The target is a DUF192 domain-containing protein from Halomonas, possibly just one domain of it: MGYKSGKIYNLNSNEVLFSQSVCPEGFLARLRGLQWRAELNEDQAWWFRSCNSVHTFGMKFSLDVIHLSDNGMIIKIDEHIKKRRISFSSKGSTVVEIKAGLAASKGLKCGIFLGWSNA

The starting design is a 73-residue minibinder: RGAQPPLPMKIKGDRVYVAYAYPKDDGKIAFVVAEANMDGEVLESKEVAIAENDEDIEEALRRLKEAFERFVQ

The predicted pose of the binder on its target:
Amino acid sequence: MGYKSGKIYNLNSNEVLFSQSVCPEGFLARLRGLQWRAELNEDQAWWFRSCNSVHTFGMKFSLDVIHLSDNGMIIKIDEHIKKRRISFSSKGSTVVEIKAGLAASKGLKCGIFLGWSNA
Amino acid sequence: RGAQPPLPMKIKGDRVYVAYAYPKDDGKIAFVVAEANMDGEVLESKEVAIAENDEDIEEALRRLKEAFERFVQ
Repeated sequence: MGYKSGKIYNLNSNEVLFSQSVCPEGFLARLRGLQWRAELNEDQAWWFRSCNSVHTFGMKFSLDVIHLSDNGMIIKIDEHIKKRRISFSSKGSTVVEIKAGLAASKGLKCGIFLGWSNA
Repeated sequence: RGAQPPLPMKIKGDRVYVAYAYPKDDGKIAFVVAEANMDGEVLESKEVAIAENDEDIEEALRRLKEAFERFVQ
């Protein structure tokens, strides 16, 4: 099962935002990553490449969903996304999933650039 | 280029149509088409295929893509 470990940065400030992040590779890893095994903590995020929509069916706890453009700019944030919903962005290229509330507490908003660095 | 292609999504008028998959509690993988409003609230969904194991996934994806095209019409 293909997962890469890494860190997610705020590229505007060089701050490491999520130091224990995973990037699933391949269809099965991406599919199973959408059905997370445990609640994310404050240092964890999922980074989904080539993704412009996610769903919350079978979700056990709330998430913040961040949509990034091709160059890593935040273009949409769905905070505290409810169950049985679709979070999407037609222009999105990457989805970042984090514990609900962390987008606000870390000051993340549209126009900020995020980057991924392998562990 | 380490990622798989995304499953279909199309915006048509004030509706969003998506295809997606999720593992069920019994370990099978459900393949679903759904219609949502622009706020992401699902208005209608239809399970269109089930993969019982990893070997069934290609066929389930084929069924999903065909069903999505009909669903969006």

Its first two strands lie against the target's H55, F57, I86 and F88, while its helix meets the target's F27 and R32. Every structure here, and every gain, loss or tie, is a computational estimate rather than a measurement.

Would we regret ordering A21→V? In the binder's second strand, A21 makes a backbone hydrogen bond to target H55.

Prediction: Not really; binding is unchanged. Valine keeps the bond and reaches target F27 and L31 as the pose shifts, with no net benefit. The starting design remains the baseline.

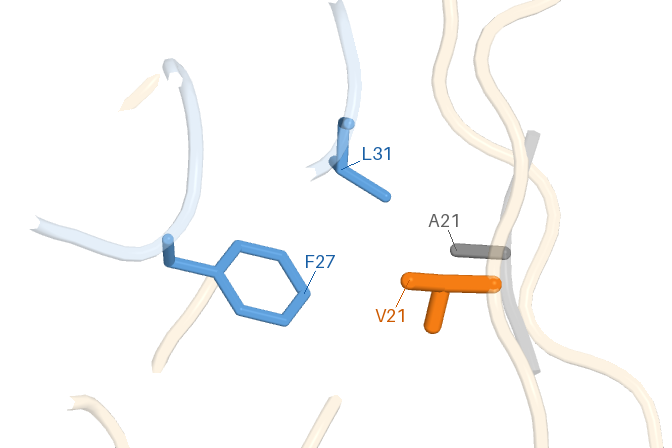
A21→V near target F27 and L31, with the old side chain gray, the new one orange and target residues blue. Throughout, dashed lines are the polar contacts of just the one model drawn; the text follows the consensus of the predictions, so the two can differ.

Is Y20→L harmful or helpful? In the same strand, Y20 rests against target H55, F57 and I86.

Prediction: Very helpful, apparently. Leucine keeps H55 and F57, and the pose shifts: binder Y22 reaches target G58, binder V42 reaches target R84, and binder D25 forms a salt bridge with target K60. A smaller side chain probably lets the binder settle better. This becomes the baseline.

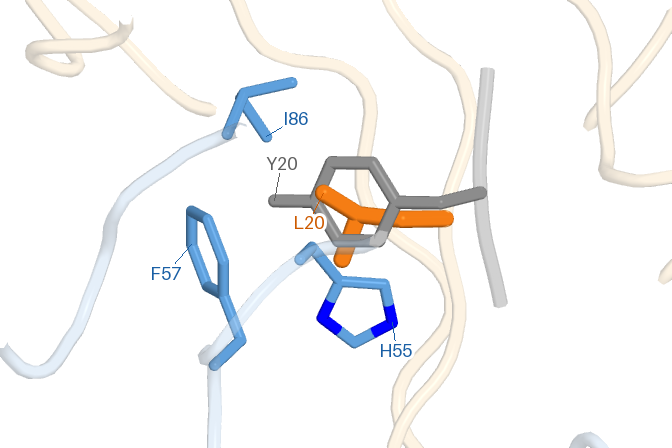
Y20→L with target H55, F57 and I86.

Would E41→K be worth keeping? The binder's loop residue E41 only grazes target R85.

Prediction: Not especially; binding barely changes. Lysine lies against R85, but binder V42 loses target R84 and R85. Charge seems unimportant here, and we keep glutamate.

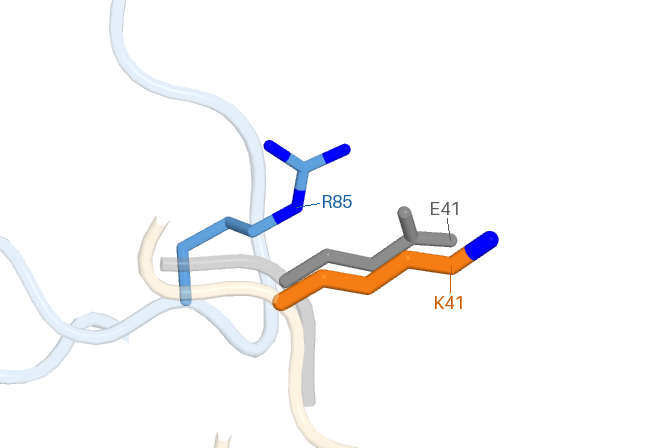
E41→K beside target R85.

Is the M38→L version a better binder than the baseline? M38, in a binder loop, leans on target F88.

Prediction: No, they're on par. Leucine hardly reaches F88, suggesting that this contact contributes little. Methionine stays.

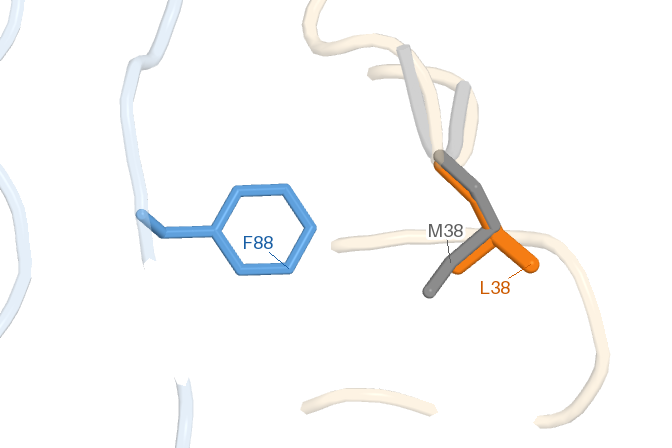
M38→L beside target F88.

Would R1→M + P6→V bind better or worse? Both positions are in the binder's N-terminal tail, and neither holds a steady target contact.

Prediction: Better than the baseline. M1 meets target G58 and makes a backbone hydrogen bond with target K60. V6 lies along target S53, V54 and H55, pairing backbones with S53, while binder Q4 pairs with H55. Valine has the backbone NH that proline lacks, which may help the tail dock like a strand, though neither replacement is tested alone. Both join the baseline.

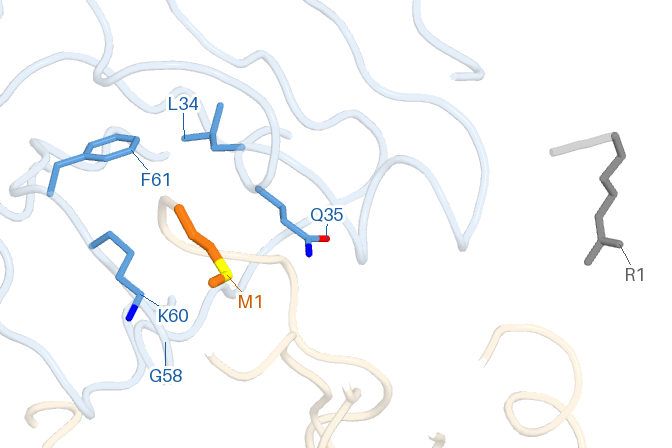
R1→M, with the old binder laid onto the new pose, near target L34, Q35, G58, K60 and F61.

Suppose we make D25→S + M38→G: better or worse? These binder loop residues hold the salt bridge to target K60 and the contact with target F88.

Prediction: Neither. Both contacts fade to almost nothing, so both look dispensable. The baseline stands.

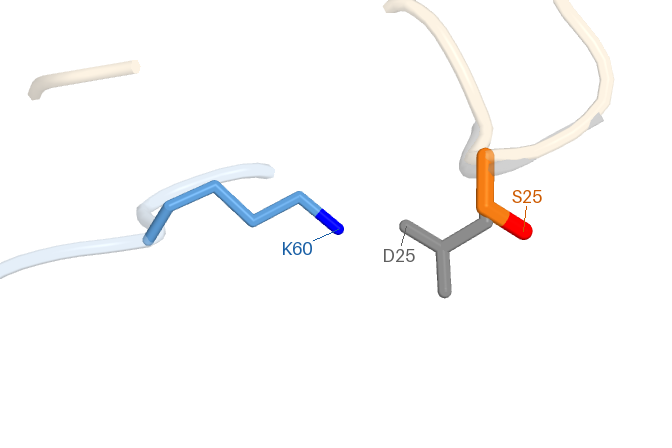
D25→S beside target K60.

Would we regret L20→V + L61→Y? Binder L20 touches target H55 and F57, and L61, in the binder's helix, touches target F27.

Prediction: Not really; binding holds level. Both new residues keep those partners, and valine, like leucine, is a compact hydrophobe, which may explain the tolerance. Neither is adopted.

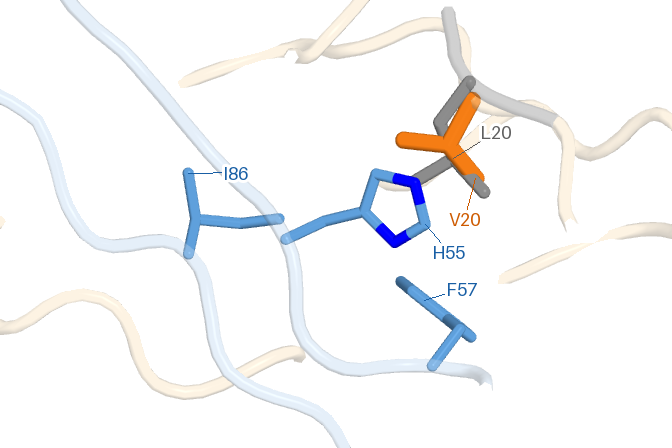
L20→V with target H55, F57 and I86.

Is M1→Y + G2→V harmful or helpful? In the tail, M1 engages target G58 and K60, while G2 brushes target M59, F61, L63 and E97.

Prediction: Harmful, apparently. Y1 moves to target Q35 and H55, and V2 nestles among target V54, T56, M59, L63 and E97. Binder A3 takes over the H55 backbone pairing from Q4, so the added bulk may push the tail out of register. We drop the pair.

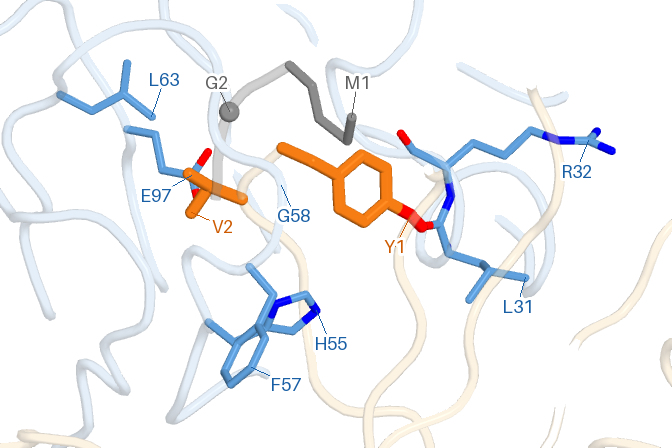
M1→Y + G2→V among target L31, R32, H55, F57, G58, L63 and E97.

If D25→F were adopted, would it earn its place? Binder D25 is the loop partner of target K60.

Prediction: Not especially; binding hardly moves. Phenylalanine finds no steady contact, again suggesting that the salt bridge is optional. Aspartate stays.

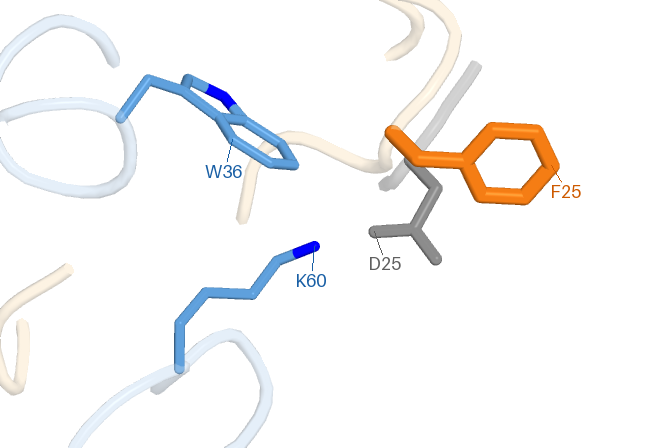
D25→F near target W36 and K60.

Does M1→W + P5→Q make a better binder? Binder M1 sits at target G58 and K60, and binder P5 against target R30, F48 and C51.

Prediction: No, a poorer one. W1 spreads over target L31 through Q35 and M59, pairing backbones with H55, while Q5 hydrogen-bonds to target S53. Binder A3 loses target V54 and E97, and binder Q4 loses its H55 pairing. A displaced tail is the likely cost, whichever replacement causes it. Neither is kept.

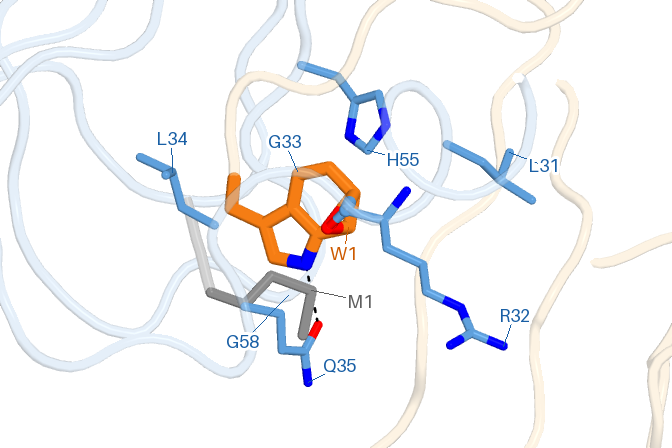
M1→W, with the old binder laid onto the new pose, near target L31 through Q35, H55 and G58.

Would I57→Y bind better or worse? From the binder's helix, I57 lightly brushes target F27, L28 and L31.

Prediction: About the same. Tyrosine contacts F27 and L28 more fully, but binder M1 trades target G58 and K60 for L34 and L63. Gains and losses may cancel, and the baseline holds.

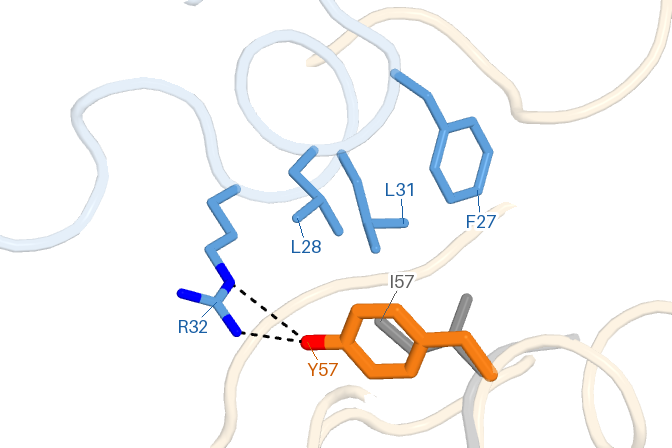
I57→Y with target F27, L28, L31 and R32.

What would D25→E do to binding? It lengthens the binder's acidic side chain facing target K60.

Prediction: Neither improve nor weaken it. The salt bridge survives, but keeping it appears to matter as little as losing it. We stay with aspartate.

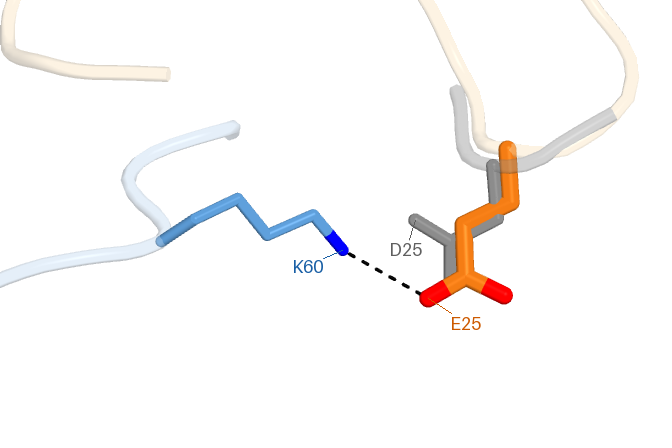
D25→E beside target K60.

Would we regret P8→E + D56→N? P8 is in the binder's first strand and D56 in its helix, neither in steady contact with the target.

Prediction: No, binding improves. The new residues make no steady contact either, and binder L7 loses target F27, so the contacts don't explain the gain. Glutamate may suit a strand better than proline, but that is conjecture. The pair enters the baseline.

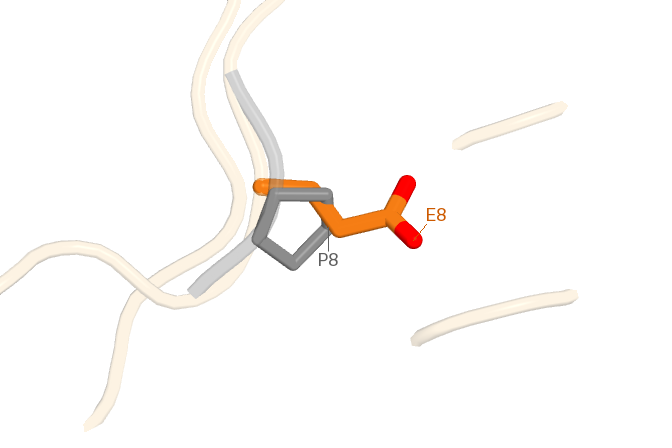
P8→E, with no target residue close enough to be drawn.

Does A3→L + A34→Q hurt or help? In the tail, A3 touches target V54 and hydrogen-bonds through its backbone to target E97; A34, in the binder's third strand, skims target F57.

Prediction: It hurts badly. L3 gains neighbours, including target T56, M59, L63 and I81, while Q34 stays marginal. Binder V42 loses target F57, and binder Q4 its bond to target L31. Either replacement could be crowding the interface, and both are discarded.

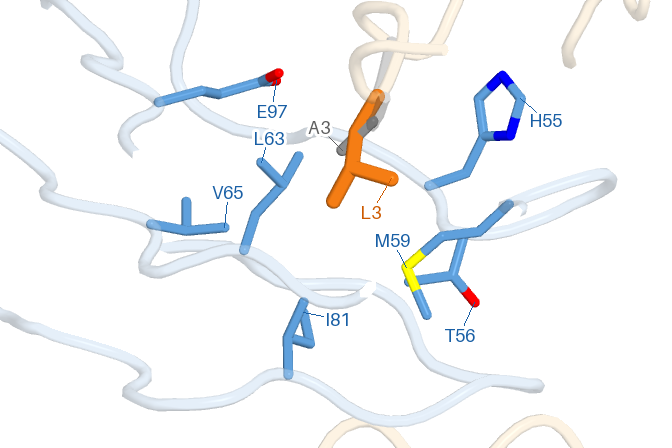
A3→L among target H55, T56, M59, L63, V65, I81 and E97.

Would P5→M + A34→F be worth keeping? Binder P5 lies against target R30, F48 and C51, and binder A34 just reaches target F57.

Prediction: No, binding declines steeply. M5 retains only R30. F34 presses on target F57 and I86, while binder V42 loses I86 and binder I57 loses target F27. Bulk at 34 may wedge the surfaces apart, though losing the proline could also matter. The baseline stands.

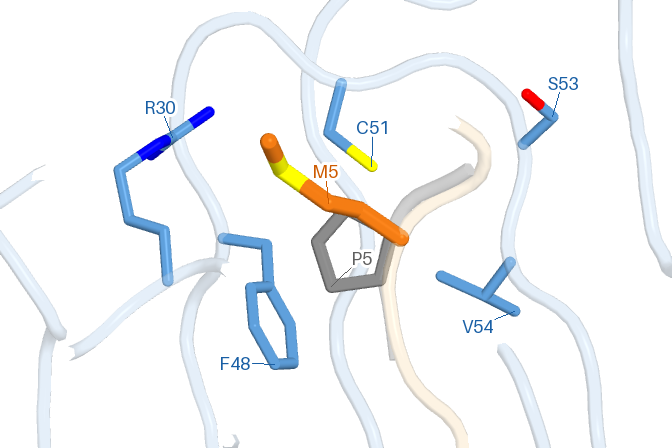
P5→M near target R30, F48, C51, S53 and V54.

Does L20→W + I57→V outdo the baseline? Binder L20 meets target H55 and F57, and binder I57 meets target F27.

Prediction: No, it's a poorer binder. V57 keeps F27 and W20 adds target I86, but binder A21 loses its backbone bond to H55. As with tyrosine, a large ring at 20 may hinder seating, although the second replacement clouds the attribution. We keep neither.

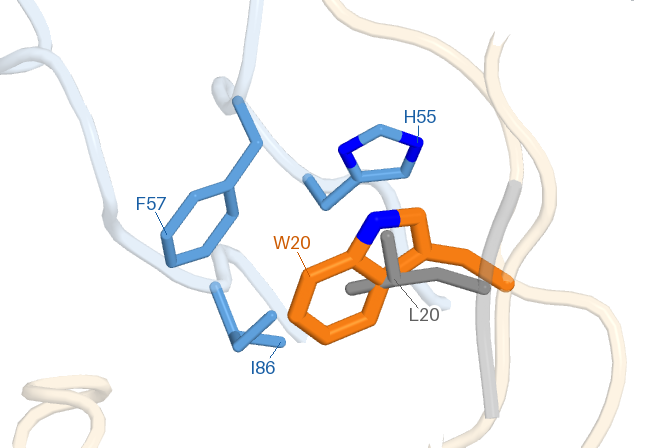
L20→W with target H55, F57 and I86.

Would Y22→V bind better or worse? In the binder's second strand, Y22 covers target F57 and G58.

Prediction: Neither; about the same. Valine keeps F57, and binder L20 picks up target I86, so the ring seems unnecessary. The baseline is unchanged.

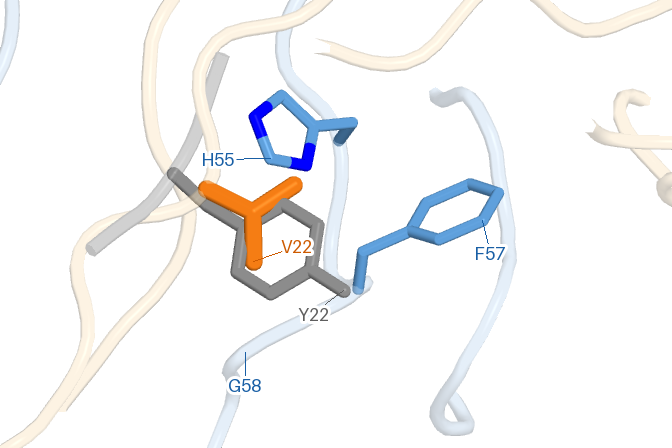
Y22→V near target H55, F57 and G58.

And if we make P23→I + A34→S, better or worse? P23, in the second strand, touches target R32 and Q35; binder A34 borders target F57.

Prediction: Neither. I23 adds target L31, and S34 remains peripheral, consistent with position 34 tolerating small residues. The pair is not carried forward.

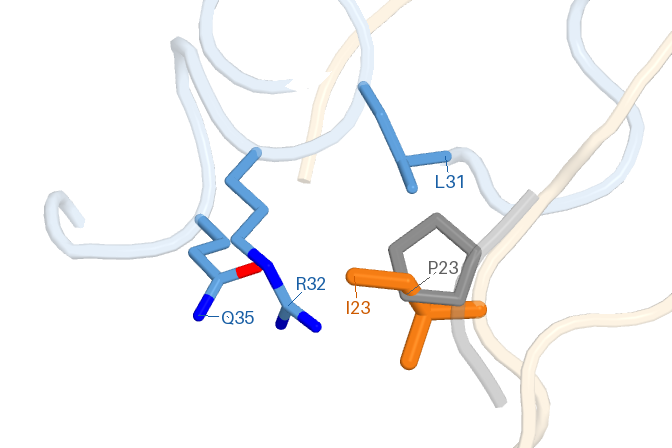
P23→I with target L31, R32 and Q35.

Would we regret I11→Q + M38→L? From the binder's first strand and a loop, both old residues touch target F88.

Prediction: Not really; binding is unchanged. Q11 lets go and L38 scarcely makes contact, perhaps because binder M9 and V16 cover F88 well enough. The baseline stays.

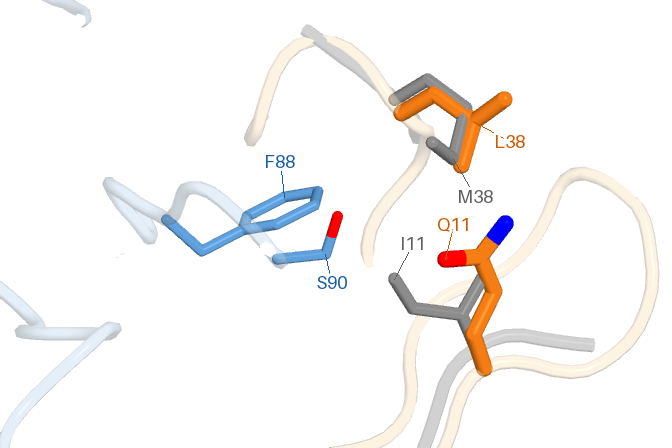
I11→Q + M38→L near target F88 and S90.

The best design, predicted to bind far better than the start and modelled with a confident interface, carries R1→M + P6→V + P8→E + Y20→L + D56→N: MGAQPVLEMKIKGDRVYVALAYPKDDGKIAFVVAEANMDGEVLESKEVAIAENDENIEEALRRLKEAFERFVQ

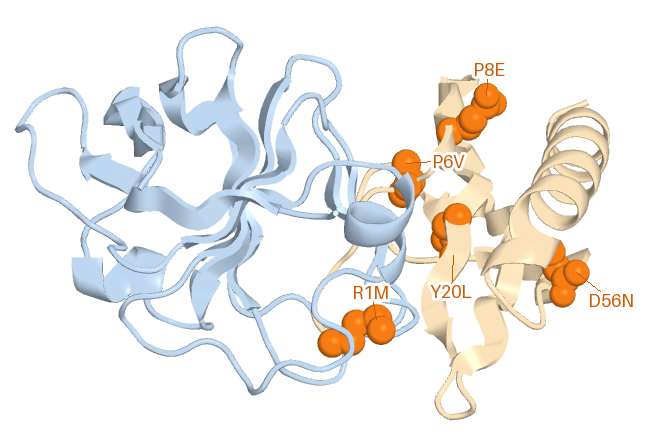
The final complex, with the target pale blue, the binder pale orange and side chains that differ from the start as orange spheres.

So what does this target want? The predictions favor a tail that pairs backbones with target S53 and H55 through binder V6 and Q4, with methionine at 1, small residues at 2 and 3, and proline at 5. They favor a compact aliphatic side chain at binder position 20, against target H55 and F57. Around this, hydrophobic binder residues cover the target: M9 and V16 on F88, V18 and V42 on I86, and I57 and L61 on F27. Binder E8 and N56 are favored together for unclear reasons, while positions 25, 38 and 41 look permissive.

The predictions argue against large aromatics at binder positions 1 and 20 and bulk at 2, 3 or 34, though only position 20 is tested by a single replacement. Extra contacts are not expected to help when they unseat the tail or the strands.